Scientist: The target is the RlpA-like double-psi beta-barrel domain-containing protein from Zoopagales.

Target sequence: MRTFVSLVTLATAAAILSLQGADAATKSLMRRGQGTYYYMNGIPTACGEMHTDDELYAAVAYEWFTASNPNQDPICKKCALVRGPKGRVKVVVNDKCPTCTRDSIDLTPAAFDRIANRGDGRIQISWTFTAC

Starting minibinder sequence: NENEEEDDLDFDILDFMFEVAQEVVELLQKAGLGEIAAMLVEKVESLDEFDPEKEFEILAEIVETIKEAGNEEAAEEVEKIIEKAKKRLAKMLQ

Colleague: All the structures and binding outcomes here are computed predictions, not measurements.

Scientist: Is the binder with F18I, A21V and E77K stronger than the starting one?

Colleague: Yes, it is predicted to be far stronger. In helix 1, I18 trades phenylalanine's contact with target T26 for M30 while keeping L29, which V21 now grazes. K77, in helix 4, stays off the interface, and the pose shifts. Branched aliphatic side chains may suit this hydrophobic target loop, though no substitution can be credited alone. This mutant becomes the parent sequence.

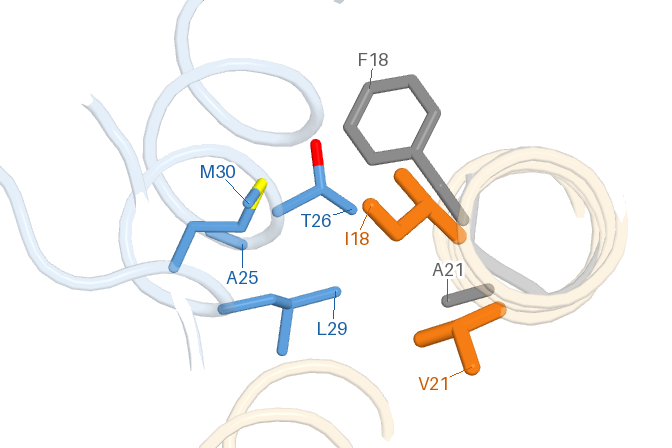
F18I and A21V near target T26, L29 and M30, with old side chains gray, new ones orange and target residues blue. Here and below, any dashes link polar atoms that lie close in one sampled model; the discussion ignores those that don't recur across predictions.

Scientist: If we swap in D7W, V41I and F50L, does the binder hold on any differently?

Colleague: Yes, it is predicted to lose hold. W7 in helix 1 reaches beyond target K90 to L56, V89 and R114, while I41 in helix 2 leaves target A25 and just brushes S28. Loop residue L50 keeps the backbone hydrogen bond to target F129. The contacts don't clearly explain the decline.

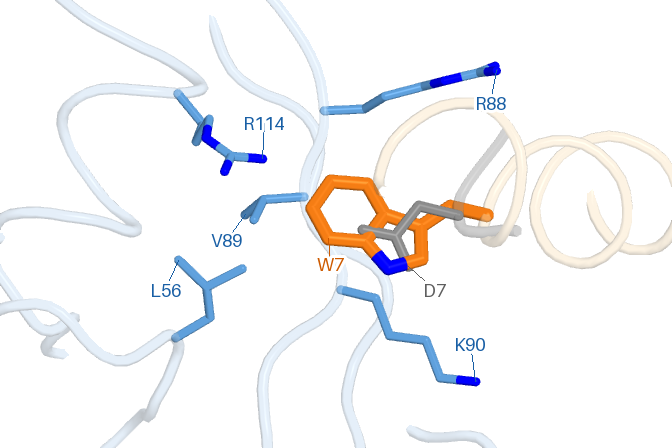
D7W beside target L56, V89, K90 and R114.

Scientist: How would you rate F11Y with V44Q?

Colleague: Very harmful, by prediction. F11 in helix 1 rests against the target strands at L81, V82, R83, R88 and V89, whereas tyrosine meets V82 and V89 through hydrogen bonds to their backbone. In helix 2, Q44 gives up valine's contact with target L29 and bonds to S28. Both exchange nonpolar packing for polar contacts, plausibly a poor trade here.

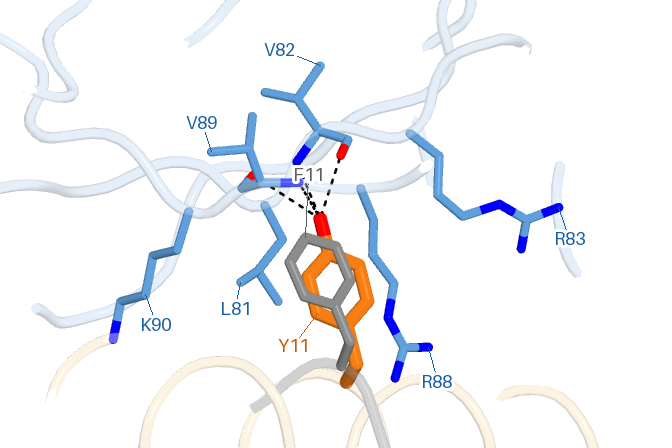
F11Y against target L81, V82, R83, R88 and V89.

Scientist: Is the E2D, F11T and V25T mutant stronger than the parent sequence?

Colleague: No, it is predicted to be far weaker, with no reliable placement on the target. Binder E2 has no steady contact to lose, but F11 covers the target strands and V25 touches target A22. Threonine is smaller than the former and more polar than either, so lost hydrophobic packing is a likely cause.

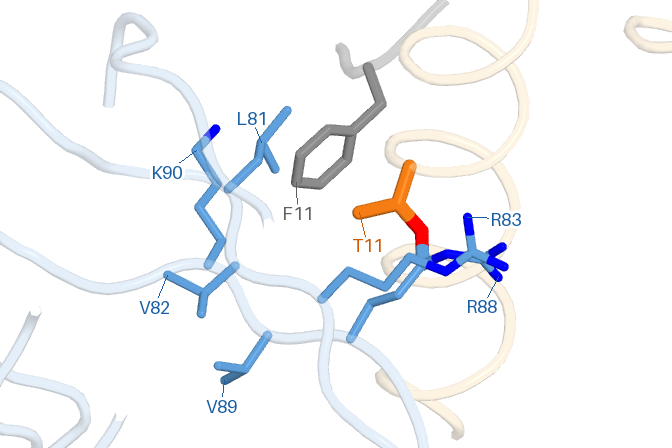
F11T with target L81, V82, R83, R88 and V89.

Scientist: Do D7Q, L14F and I18G change the binder's hold?

Colleague: Yes, the computed hold falls sharply, and the bound arrangement becomes uncertain. In the parent sequence, D7 meets target K90, L14 meets target M30, L81 and T128, and I18 lies against target L29 and M30. Phenylalanine may crowd its site, while glycine removes a side chain and may loosen helix 1.

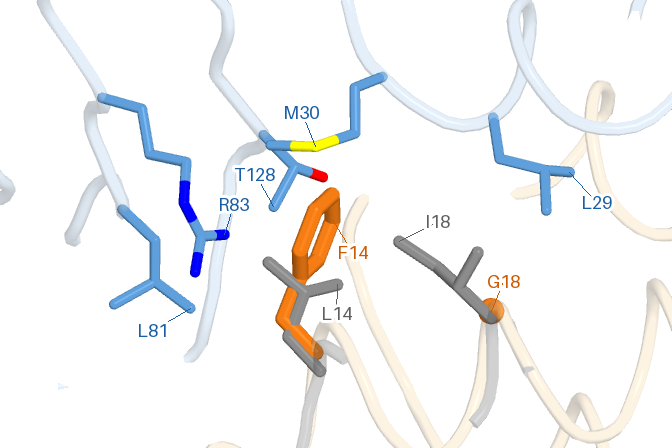
L14F and I18G laid onto the earlier design's pose, near target L29, M30, L81 and T128.

Scientist: Rate D10M, F11Y and F50M for binding.

Colleague: Most likely very harmful, with no dependable pose predicted. M10 cannot make aspartate's salt bridge to target K90, and Y11 again brings a hydroxyl to the strand patch. Binder F50 bonds to target F129 through its backbone, so methionine's effect there is hard to judge.

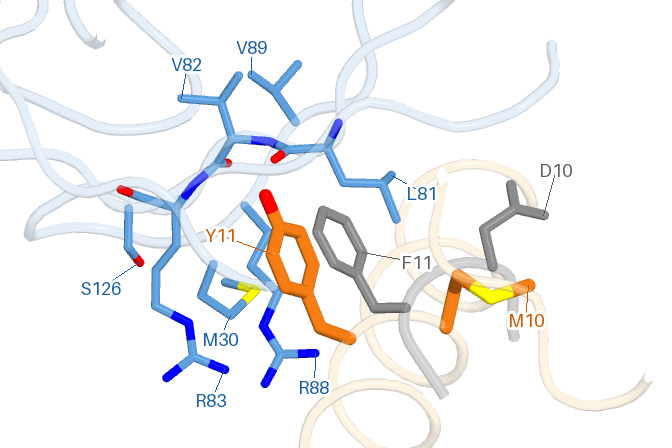
F11Y and D10M near target L81, V82, R83, R88 and V89.

Scientist: Does N1F with F11W and E45S make a stronger binder?

Colleague: No, the prediction is about equivalent, so the parent sequence stays. In a shifted pose, W11 keeps most of phenylalanine's partners, exchanging target V89 for M30. S45 in helix 2 still touches target S28 but loses the hydrogen bond, and binder position 1 remains unengaged. Another large aromatic seems tolerable at 11, at least in this combination.

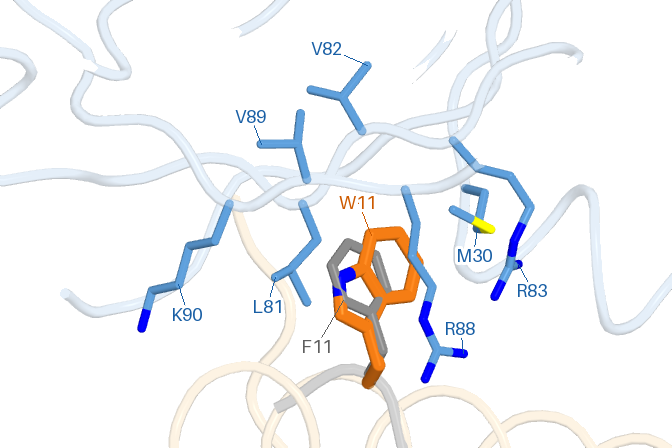
F11W among target M30, L81, V82, R83 and R88.

Scientist: If we swap in D10E and Q29A, is the hold any different?

Colleague: Yes, it is predicted to hold on better. E10 retains target L81 and the K90 salt bridge, and adds a hydrogen bond to T130, probably through its extra reach. Further along helix 1, A29 gives up target G21 and A22 and only skims S18. Binder E4 and D12 also gain salt bridges to target R114 and R88, respectively. Both substitutions enter the parent sequence, their separate effects unknown.

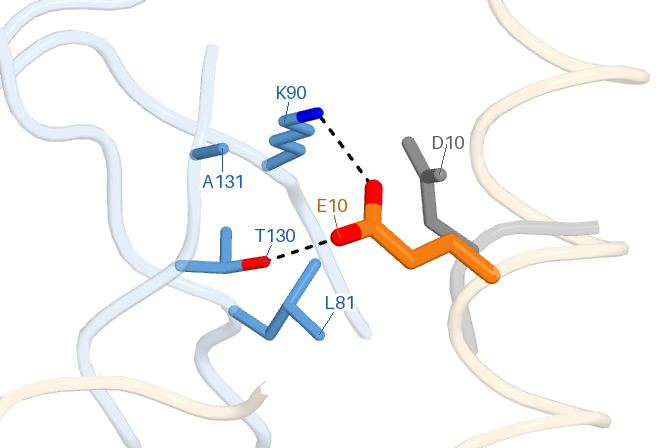
D10E beside target L81, K90 and T130.

Scientist: How do E10F, E26F and A29S rate?

Colleague: As very harmful in the predictions, which settle on no trustworthy pose. F10 can form neither the salt bridge to target K90 nor the hydrogen bond to T130, and F26 cannot replace glutamate's bond to the backbone of target A22. Those losses may matter more than changing binder A29, which hardly meets the target.

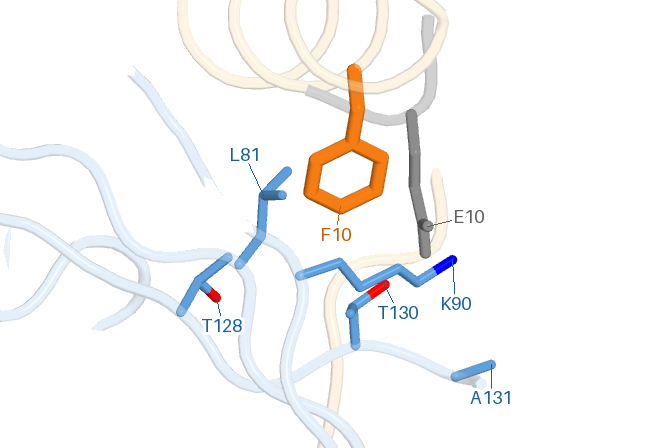
E10F with target L81, K90 and T130.

Scientist: Is the F11S, E26A and D48N mutant a stronger binder?

Colleague: No, it is expected to be much weaker, and its placement is unresolved. S11 removes the ring from the target strands, and A26 removes the group that bonds to target A22. Binder loop residue D48 only grazes target K78 and F129 to begin with. As with F11T, the missing ring is a reasonable suspect.

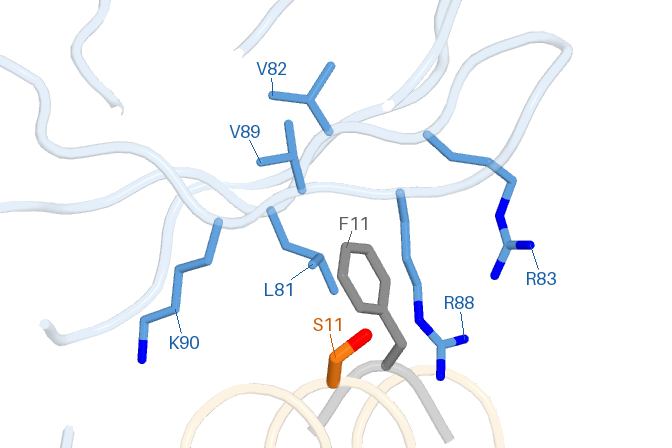
F11S with target L81, V82, R83, R88 and V89.

Scientist: With E4K, D15F and F50Y, does the binder hold on differently?

Colleague: Yes, it loses much of its predicted hold and adopts a different pose. K4 loses the salt bridge to target R114. F15 lies against target L81 and R83 but cannot pair with the arginine's charge, and Y50 loses the backbone bond to target F129. Removing acids that face a basic surface probably contributes.

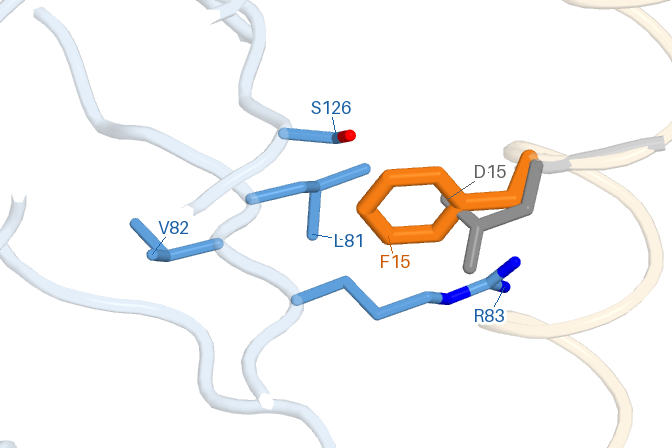
D15F near target L81 and R83, with the old binder laid onto the new pose.

Scientist: Rate M39I, E45D and I55's introduction through E55I as a modification.

Colleague: Most likely beneficial, according to the prediction. Where E45 only brushes the target loop, the shorter D45 hydrogen-bonds to both the side chain and backbone of S28. In helix 3, I55 replaces an unengaged glutamate and settles against target L29, while I39 in helix 2 makes no steady contact. Polar and hydrophobic matching along this loop may work together. All three join the parent sequence.

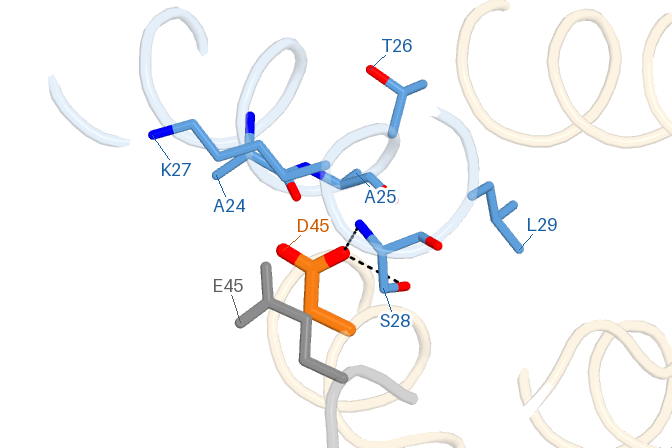
E45D beside target K27, S28 and L29.

Scientist: Is the D8E, F11M and F50H mutant stronger than that parent sequence?

Colleague: No, it is modelled as far weaker. E8 keeps the salt bridge to target R88, but M11 retains only target L81 and R88. H50 loses target L29 and the backbone bond to F129, and the pose shifts. A flexible methionine seems to cover the strands less well than a broad ring, though H50 may share the blame.

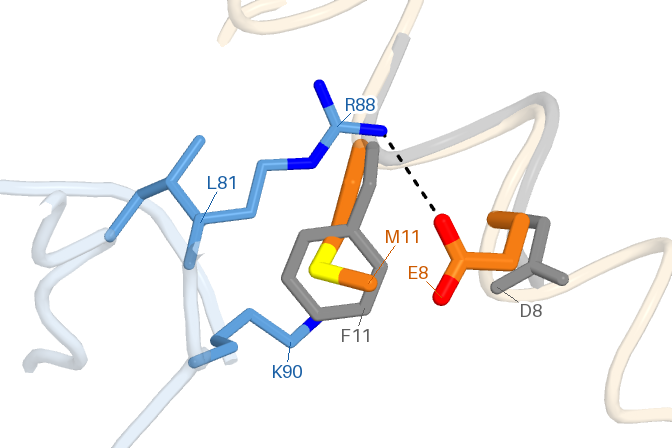
F11M and D8E near target L81, R88 and K90, with the old binder laid onto the new pose.

Scientist: If we swap in D7W, F11W and F50I, does the hold change?

Colleague: Yes, the predicted hold drops greatly, leaving no convincing pose. In the parent sequence, D7 touches target K90, F11 the strands, and F50 target L29 and F129. Since W11 is tolerated in another mutant, the trouble may lie with W7, I50, or two bulky tryptophans a helical turn apart.

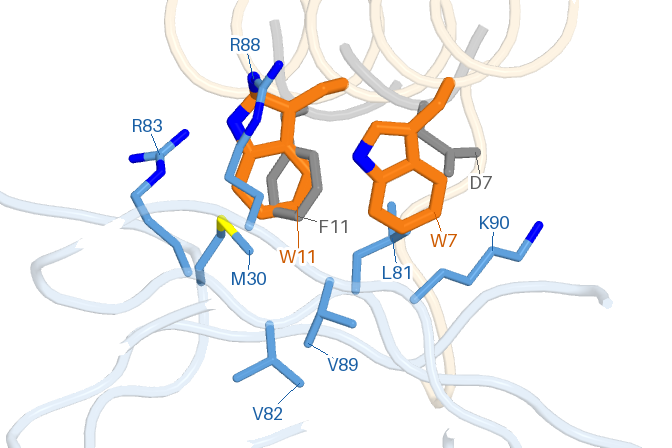
F11W and D7W near target L81, R83, R88, V89 and K90.

Scientist: How would you rate V41M with E49Y?

Colleague: Neutral, most likely, as computed, so neither is kept. M41 retains target A25 but loses G21 and A24. Loop residue Y49 gives up the salt bridge to target K78 yet still lies along F129, T130 and A131. A new backbone hydrogen bond from binder D48 to target K78 may partly compensate.

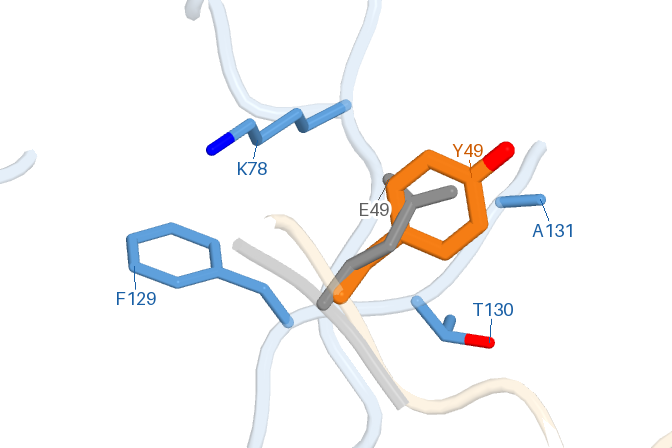
E49Y beside target K78, F129, T130 and A131.

Scientist: Does D45N with I55K give a stronger binder?

Colleague: No, a far weaker one is predicted. N45 still hydrogen-bonds to target S28 but no longer to its backbone, K55 scarcely reaches target L29, and the pose shifts. Asparagine is a poorer acceptor than aspartate, and lysine brings charge toward a leucine, so either could loosen this part of the interface.

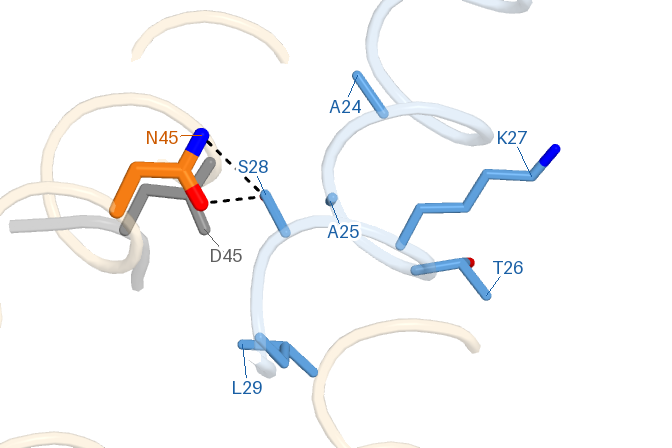
D45N beside target K27, S28 and L29.

Scientist: Which design comes out best overall?

Colleague: The one carrying D10E, F18I, A21V, Q29A, M39I, E45D, E55I and E77K. It has a confidently modelled interface and is predicted to bind far better than the start.

Its sequence is: NENEEEDDLEFDILDFMIEVVQEVVELLAKAGLGEIAAILVEKVDSLDEFDPEKIFEILAEIVETIKEAGNEEAAEKVEKIIEKAKKRLAKMLQ

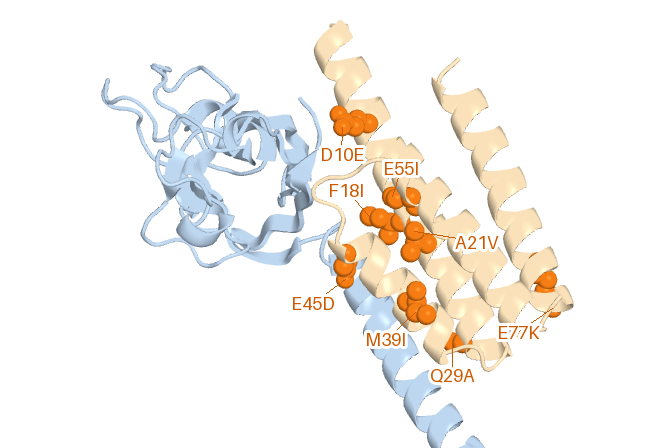
The whole final complex, with the target pale blue, the binder pale orange and side chains that differ from the start as orange spheres.

Scientist: So what does this target want from a binder?

Colleague: The predictions favor phenylalanine at binder position 11, over the target strands around L81 and V89, with aliphatic L14 and I18 extending the hydrophobic face. Acids surround it: binder D8 and D12 pair with target R88, binder E10 with target K90 and T130, and binder D15 with target R83. At the target's S28 and L29 loop, they favor aspartate at binder position 45 and hydrophobic residues at 44 and 55. Binder F50 also meets target L29 and pairs its backbone with F129.

They disfavor mutants with small, flexible or hydroxyl-bearing residues at 11, aromatics replacing the helix 1 acids, glycine at 18, lysine at 55, or any of the replacements tried for F50. Because the substitutions come in groups, each single-position preference remains an inference.